Designing a minibinder against ribosomal protein uS10

The target is small ribosomal subunit protein uS10 from Halobacteriales.

Target sequence: MPFVTKLSFESGDREVLDRVVNDIKERAAHKGVQLKGPHPHPATEVSAPQYKRLQPGDGFEPWKFSVYTRDIEIHDHDQFAREVAGDEYPESIHVEANVEQRSGVGT

Starting binder sequence: SKKFVFKTPTEEAREYIEARKESGVDGPEIDPENPNTFVFSFEDDDGDPVRLVIEADDPDYAVVYLYIN

In silico complex, binder last:
Amino acid sequence: MPFVTKLSFESGDREVLDRVVNDIKERAAHKGVQLKGPHPHPATEVSAPQYKRLQPGDGFEPWKFSVYTRDIEIHDHDQFAREVAGDEYPESIHVEANVEQRSGVGT
Amino acid sequence: SKKFVFKTPTEEAREYIEARKESGVDGPEIDPENPNTFVFSFEDDDGDPVRLVIEADDPDYAVVYLYIN
């Protein structure tokens, strides 16, 4: 029964994020595992509250951080998918994994 | 609940800490065992807690944790 493991990697550290997902892609290629992605999402922003209103010109400077996301899919390779989902990543990386059973209906 | 982790230059993180102190908002909580770790507690528009934790041990890069609901 075909399986797709979808993984979403999220980080505020773009350089580390790309290294992590590219390493996974390379490992998949060496093992002959079908992997789709990494697919980037548009960056989002998060902000810490503004604290400073004392500067001339009314400069409110929130502390803004960019958050990056890369999605991958691992097809029909449960062992590799479990290794990737259960691996230890730098603390700046958040990983979510979802397993879907594909029926093979449609395209 | 969601956690974001960022790396930022330590100088930038320290500037934020000083700016918050100057704004008249409550200062950071400091863990006596981790004197370079600064904890700020806020609420979002819905009244849900938000925490910002800054670890500024390294002279070059600070680690910033943002916990949101």

All structures and outcomes here are computed predictions, not measurements.

The first variant makes the binder replacement Tyr16Phe in helix 1, where the tyrosine rests against target Ala48 and Trp63. The predicted outcome is no real change in binding, so the starting design remains the current lead. Phenylalanine keeps only the Trp63 contact, which suggests that the ring matters more than the hydroxyl.

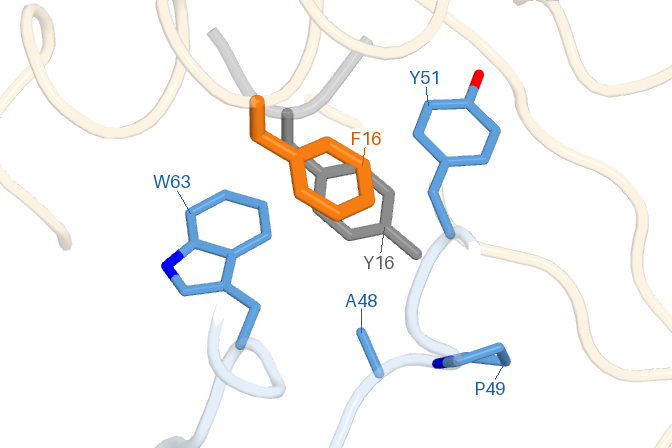
Tyr16Phe near target Ala48 and Trp63, with the old side chain gray, the new one orange and target residues blue. In every panel, a dashed line is a polar contact in that particular model; the text follows the consensus of the predictions, so the two can differ.

Val5Ile changes a strand 1 residue that touches target Ser92. Following this replacement, the modelled complex is more stable, and the variant becomes the current lead. Isoleucine also reaches target Glu91, and binder Lys3 gains a backbone hydrogen bond to target His94. The extra carbon probably adds reach while preserving the beta branching that suits a strand.

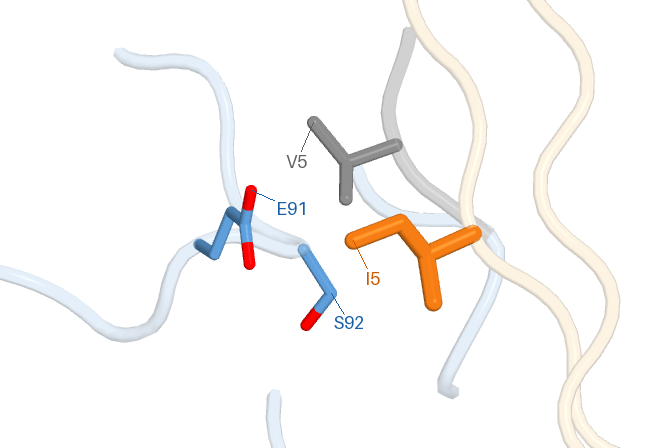
Val5Ile beside target Glu91 and Ser92.

Glu43Leu alters a strand 2 position with no lasting target contact. This variant is expected to fall short of the current lead in binding. Leucine makes no lasting contact either, so the interface does not explain the loss.

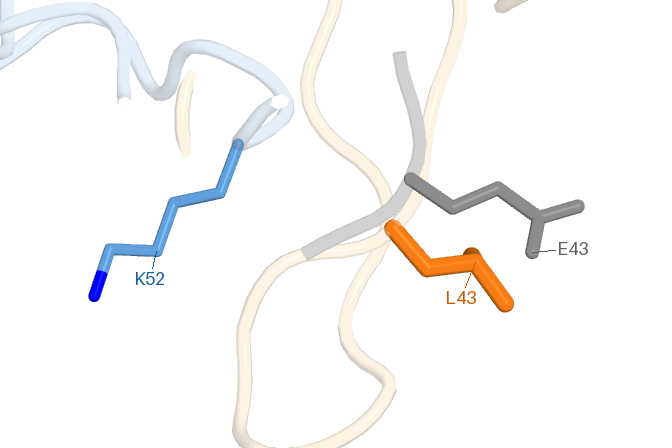
Glu43Leu with target Lys52.

Phe6Leu replaces a strand 1 ring lying against target Gly12, Val46, Phe65 and Val67. The mutant is predicted to bind far less avidly than the current lead. Leucine keeps only Gly12 and Phe65, and binder Lys3 loses its hydrogen bond to target His94. The smaller side chain seems unable to span this patch.

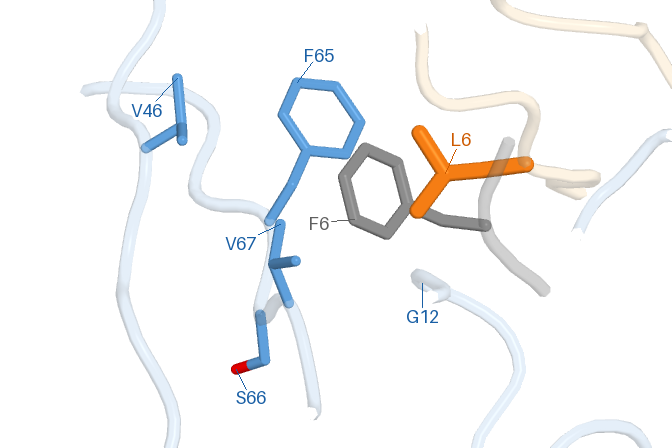
Phe6Leu among target Gly12, Val46, Phe65 and Val67.

Val50Ala trims a strand 3 residue that touches target Pro49. It leaves the computed stability about unchanged and is not kept. Alanine gives up the contact, which was apparently worth little.

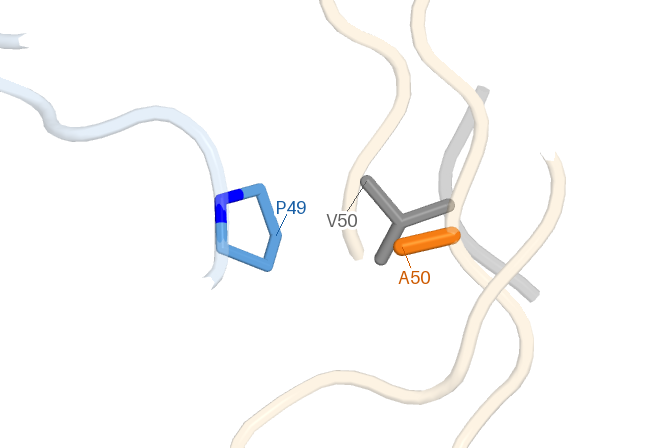
Val50Ala near target Pro49.

Phe6Tyr adds a hydroxyl to the ring that meets target Gly12, Val46, Phe65 and Val67. It appears to boost predicted binding and joins Val5Ile in the current lead. The binder shifts on the target: Tyr6 keeps Gly12 and Phe65, leaves both valines and hydrogen bonds to the backbone of target Ser66, while binder Phe4 picks up target Glu10 and Ser11. Keeping the ring while adding a polar anchor probably explains the gain.

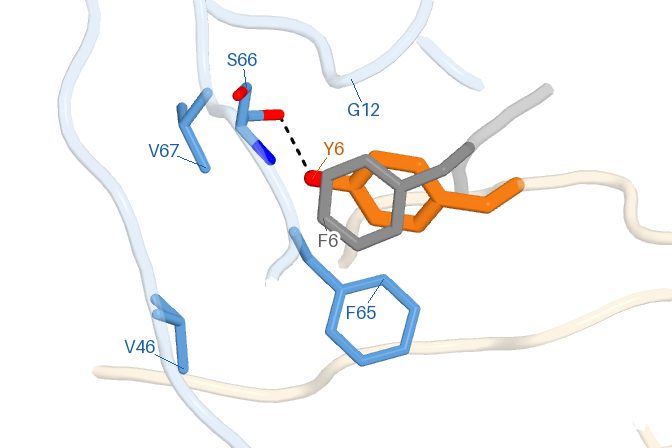
Phe6Tyr with target Gly12, Phe65 and Ser66.

Lys2Glu and Val50Ala come together. Lys2, in strand 1, forms a salt bridge with target Glu10 and touches target His94, while Val50 now meets target Val46. The predicted outcome is a loss of binding. Glu2 puts a negative charge beside Glu10, and Ala50 loses its contact. Repulsion is the likelier cause, though this pair does not isolate it.

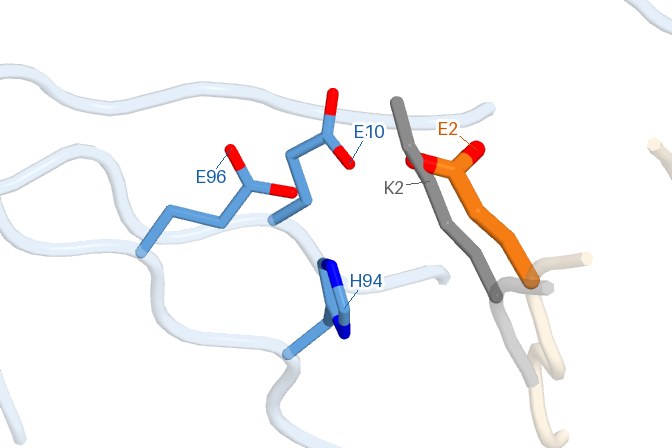
Lys2Glu near target Glu10, His94 and Glu96.

Tyr16Gly removes a side chain that now lies against target Pro49 and Trp63 and hydrogen bonds to the Pro49 backbone. Following this replacement, the modelled complex is less stable. Glycine keeps none of these contacts, and binder Ser23 loses touch with target Tyr51. The missing ring probably accounts for this, and glycine may also loosen the helix.

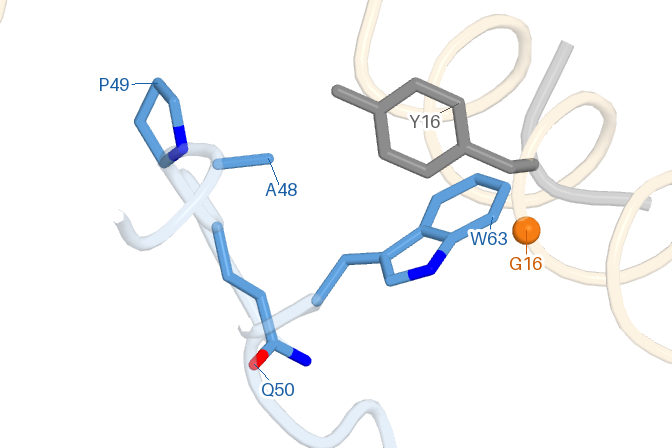
Tyr16Gly with target Ala48, Pro49, Gln50 and Trp63.

Ala19Asn is paired with Leu52Met. Ala19, in helix 1, only grazes target Tyr51, and Leu52, in strand 3, sits against target Trp63 and Phe65. The variant is expected to surpass the current lead in binding, and both replacements are carried forward. Asn19 hydrogen bonds to target Gln50, Met52 lies against target Ala48 and Phe65, and binder Glu12 regains a hydrogen bond to target Trp63. The new amide, the flexible methionine or both could be responsible.

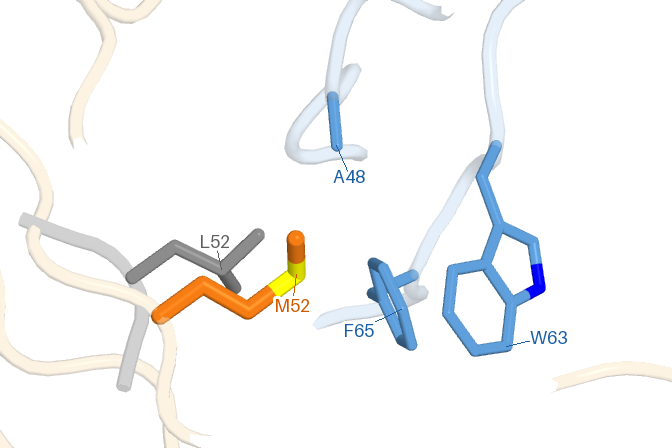
Leu52Met among target Ala48, Trp63 and Phe65.

Ile5Met comes with Val64Thr. Ile5 touches target Glu91 and Ser92, and Val64, in strand 4, touches target Trp63 and Phe65. The double mutant is predicted to bind less avidly than the current lead. Met5 keeps only Ser92 and Thr64 only Phe65. Losing beta branching at position 5 could hurt, as could placing a hydroxyl beside the target's aromatic rings.

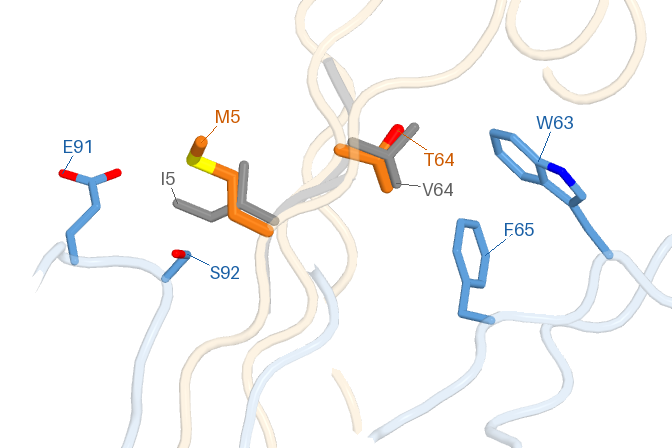
Ile5Met and Val64Thr with target Trp63, Phe65, Glu91 and Ser92.

Ile5Tyr and Arg20Asn replace the isoleucine on target Glu91 and Ser92 and a helix 1 arginine that hydrogen bonds to the backbone of target Pro49. Together they destabilize the modelled complex. Tyr5 loses Glu91, Asn20 instead touches target Gln50 and bonds to the backbone of target Tyr51, and binder Tyr16 loses its packing against Pro49. The new contacts apparently fail to compensate, but the two effects cannot be separated.

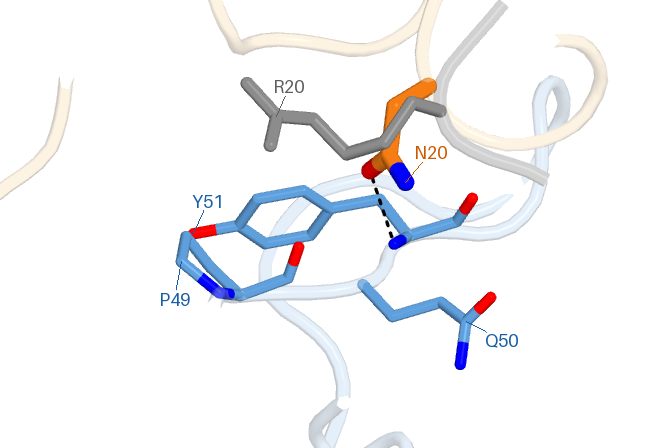
Arg20Asn beside target Pro49, Gln50 and Tyr51.

Lys2Glu now comes alone, replacing the lysine that pairs with target Glu10 and touches target His94. It appears to compromise predicted binding. Glu2 again sits close to Glu10, so exchanging a salt bridge for like charges seems sufficient to cause a loss.

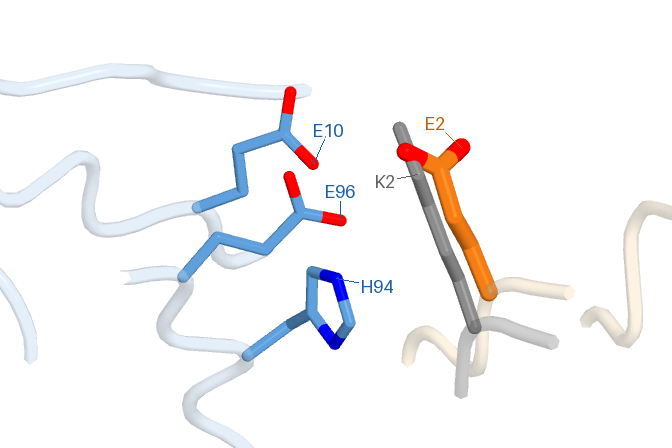
Lys2Glu with target Glu10, His94 and Glu96.

Tyr16Phe returns alongside Ser41Leu. Tyr16 now touches target Ala48, Pro49, Gln50 and Trp63 and bonds to the Pro49 backbone, while Ser41, in strand 2, has no consistent target partner. The predicted outcome is no real change in binding, and neither is kept. Phe16 loses Pro49 but retains the other three, and Leu41 finds no partner. Again the hydroxyl looks dispensable.

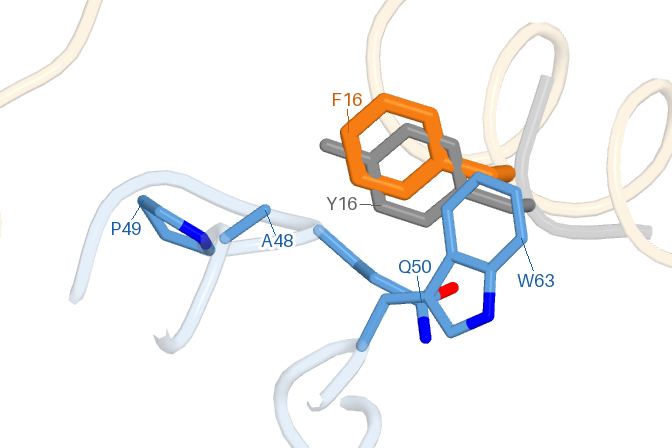
Tyr16Phe among target Ala48, Pro49, Gln50 and Trp63.

Phe4Val and Phe42Trp change two rings. Phe4, in strand 1, touches target Glu10, Ser11 and Val67, and Phe42, in strand 2, lies along target Val46 through Pro49. Following these replacements, the modelled complex is much less stable. Val4 loses Glu10, while Trp42 bonds to the backbone of target Ser47 but rests only on Ala48 and Pro49. Valine may be too small, tryptophan too bulky, or both.

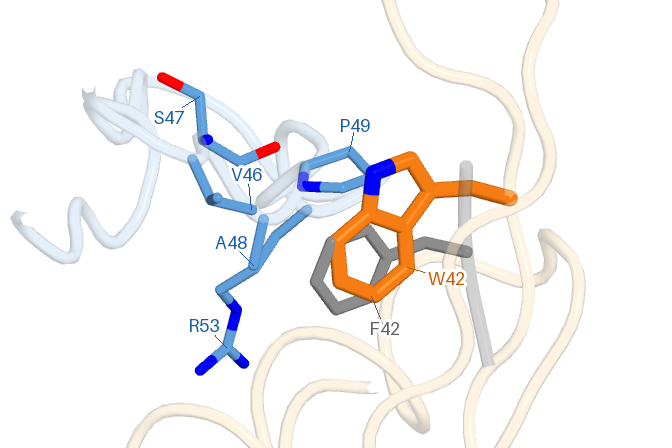
Phe42Trp along target Val46, Ser47, Ala48 and Pro49.

Glu43Ser replaces the strand 2 glutamate that stays clear of the target. The variant is expected to roughly equal the current lead in binding and is set aside. Serine also stays clear, and the negative charge seems unnecessary here.

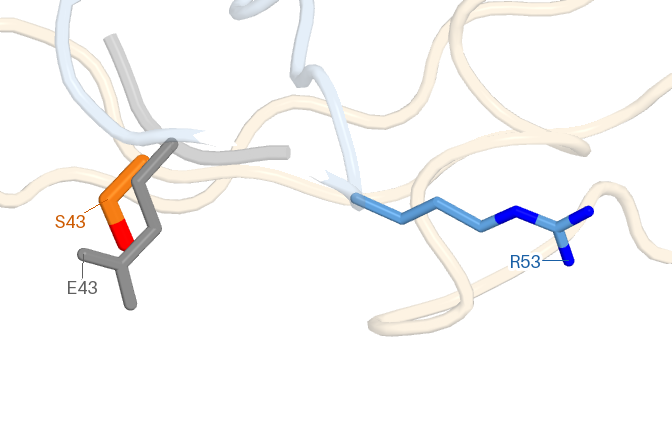
Glu43Ser with target Arg53.

Met52Arg changes the residue resting on target Ala48 and Phe65. The mutant is predicted to bind far less avidly than the current lead. It cannot be placed reliably on the target, so its contacts are unknown. A plausible cause is the cost of burying a charge against a nonpolar surface.

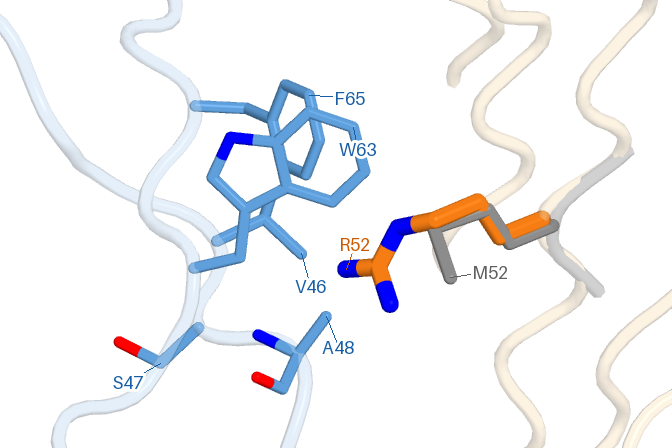
Met52Arg, laid onto the earlier design's pose, near target Ala48, Trp63 and Phe65.

Glu43Thr revisits the glutamate with no regular target partner. It leaves the computed stability essentially unchanged and is not adopted. Threonine likewise makes no lasting contact, and a new one between binder Asn19 and target Lys52 brings no evident benefit.

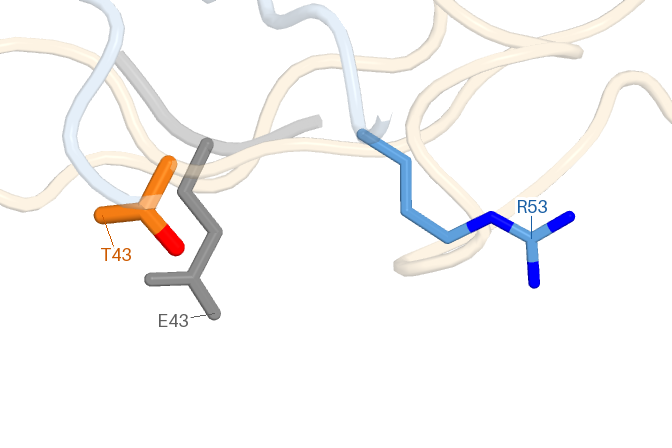
Glu43Thr with target Arg53.

Asn19Arg lengthens the helix residue that hydrogen bonds to target Gln50. It appears neutral for predicted binding, so asparagine stays. Arginine keeps that bond and reaches target Phe60, but binder Glu12 loses target Trp63 and binder Tyr16 loses target Ala48. These changes may cancel.

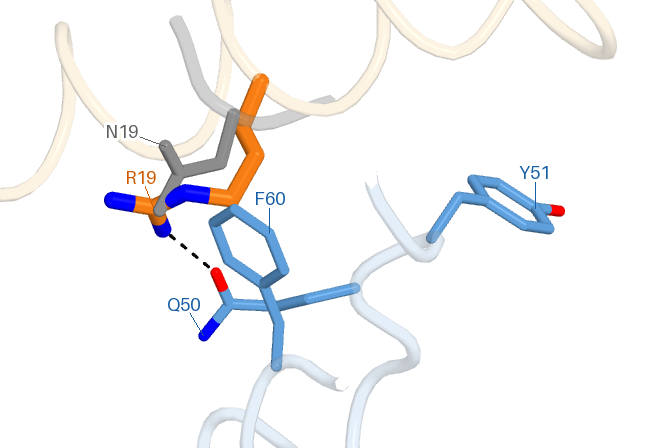
Asn19Arg near target Gln50, Tyr51 and Phe60.

Phe4Arg is combined with Gly24Glu. Phe4 lies against target Glu10, Ser11 and Val67, while Gly24 sits in a loop without lasting target contact. The predicted outcome is a large loss of binding. Arg4 forms a salt bridge with Glu10 and touches target His94 but leaves Ser11 and Val67. Binder Lys2 loses its packing against Glu10, and Glu24 meets target Arg53. The new salt bridge probably cannot replace the ring, although losing the loop glycine may contribute.

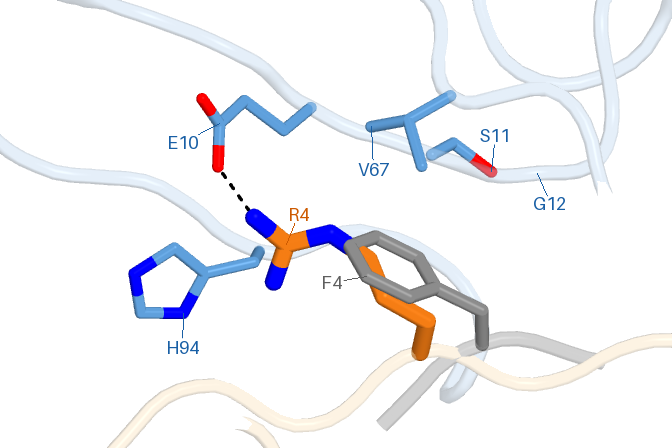
Phe4Arg among target Glu10, Ser11, Val67 and His94.

The best design overall carries Val5Ile, Phe6Tyr, Ala19Asn and Leu52Met. It is predicted to bind far better than the starting design, and its interface is modelled with confidence.

Final binder sequence: SKKFIYKTPTEEAREYIENRKESGVDGPEIDPENPNTFVFSFEDDDGDPVRMVIEADDPDYAVVYLYIN

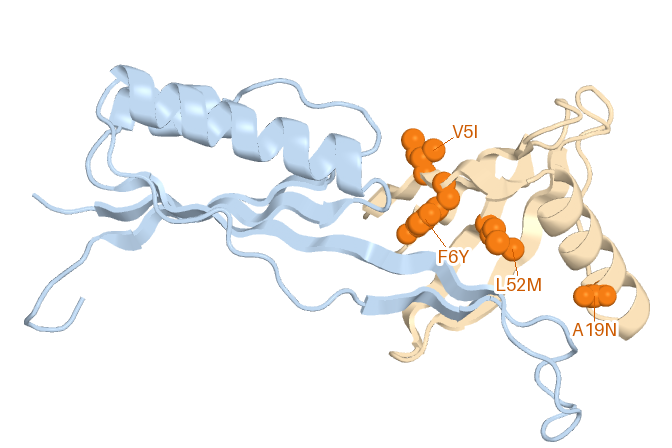
The whole final complex, with the target pale blue, the binder pale orange and side chains that differ from the start as orange spheres.

The predictions favor a binder whose first strand offers a positive Lys2 to target Glu10, a branched Ile5 to target Glu91 and Ser92, and an aromatic residue at position 6, preferably tyrosine for its bond to the backbone of target Ser66. The target surface around Ala48, Trp63 and Phe65 calls for nonpolar cover, supplied by tyrosine or phenylalanine at binder position 16 along with Met52 and Val64. At binder position 19, either asparagine or arginine can hydrogen bond to target Gln50. Binder Phe4, Phe42 and Val64 look worth keeping, though each was changed only in a pair.

The predictions disfavor a negative charge at binder position 2, arginine at 52, and loss of the ring at 6 or 16. Position 43, off the interface, accepts small polar residues but fares worse with leucine.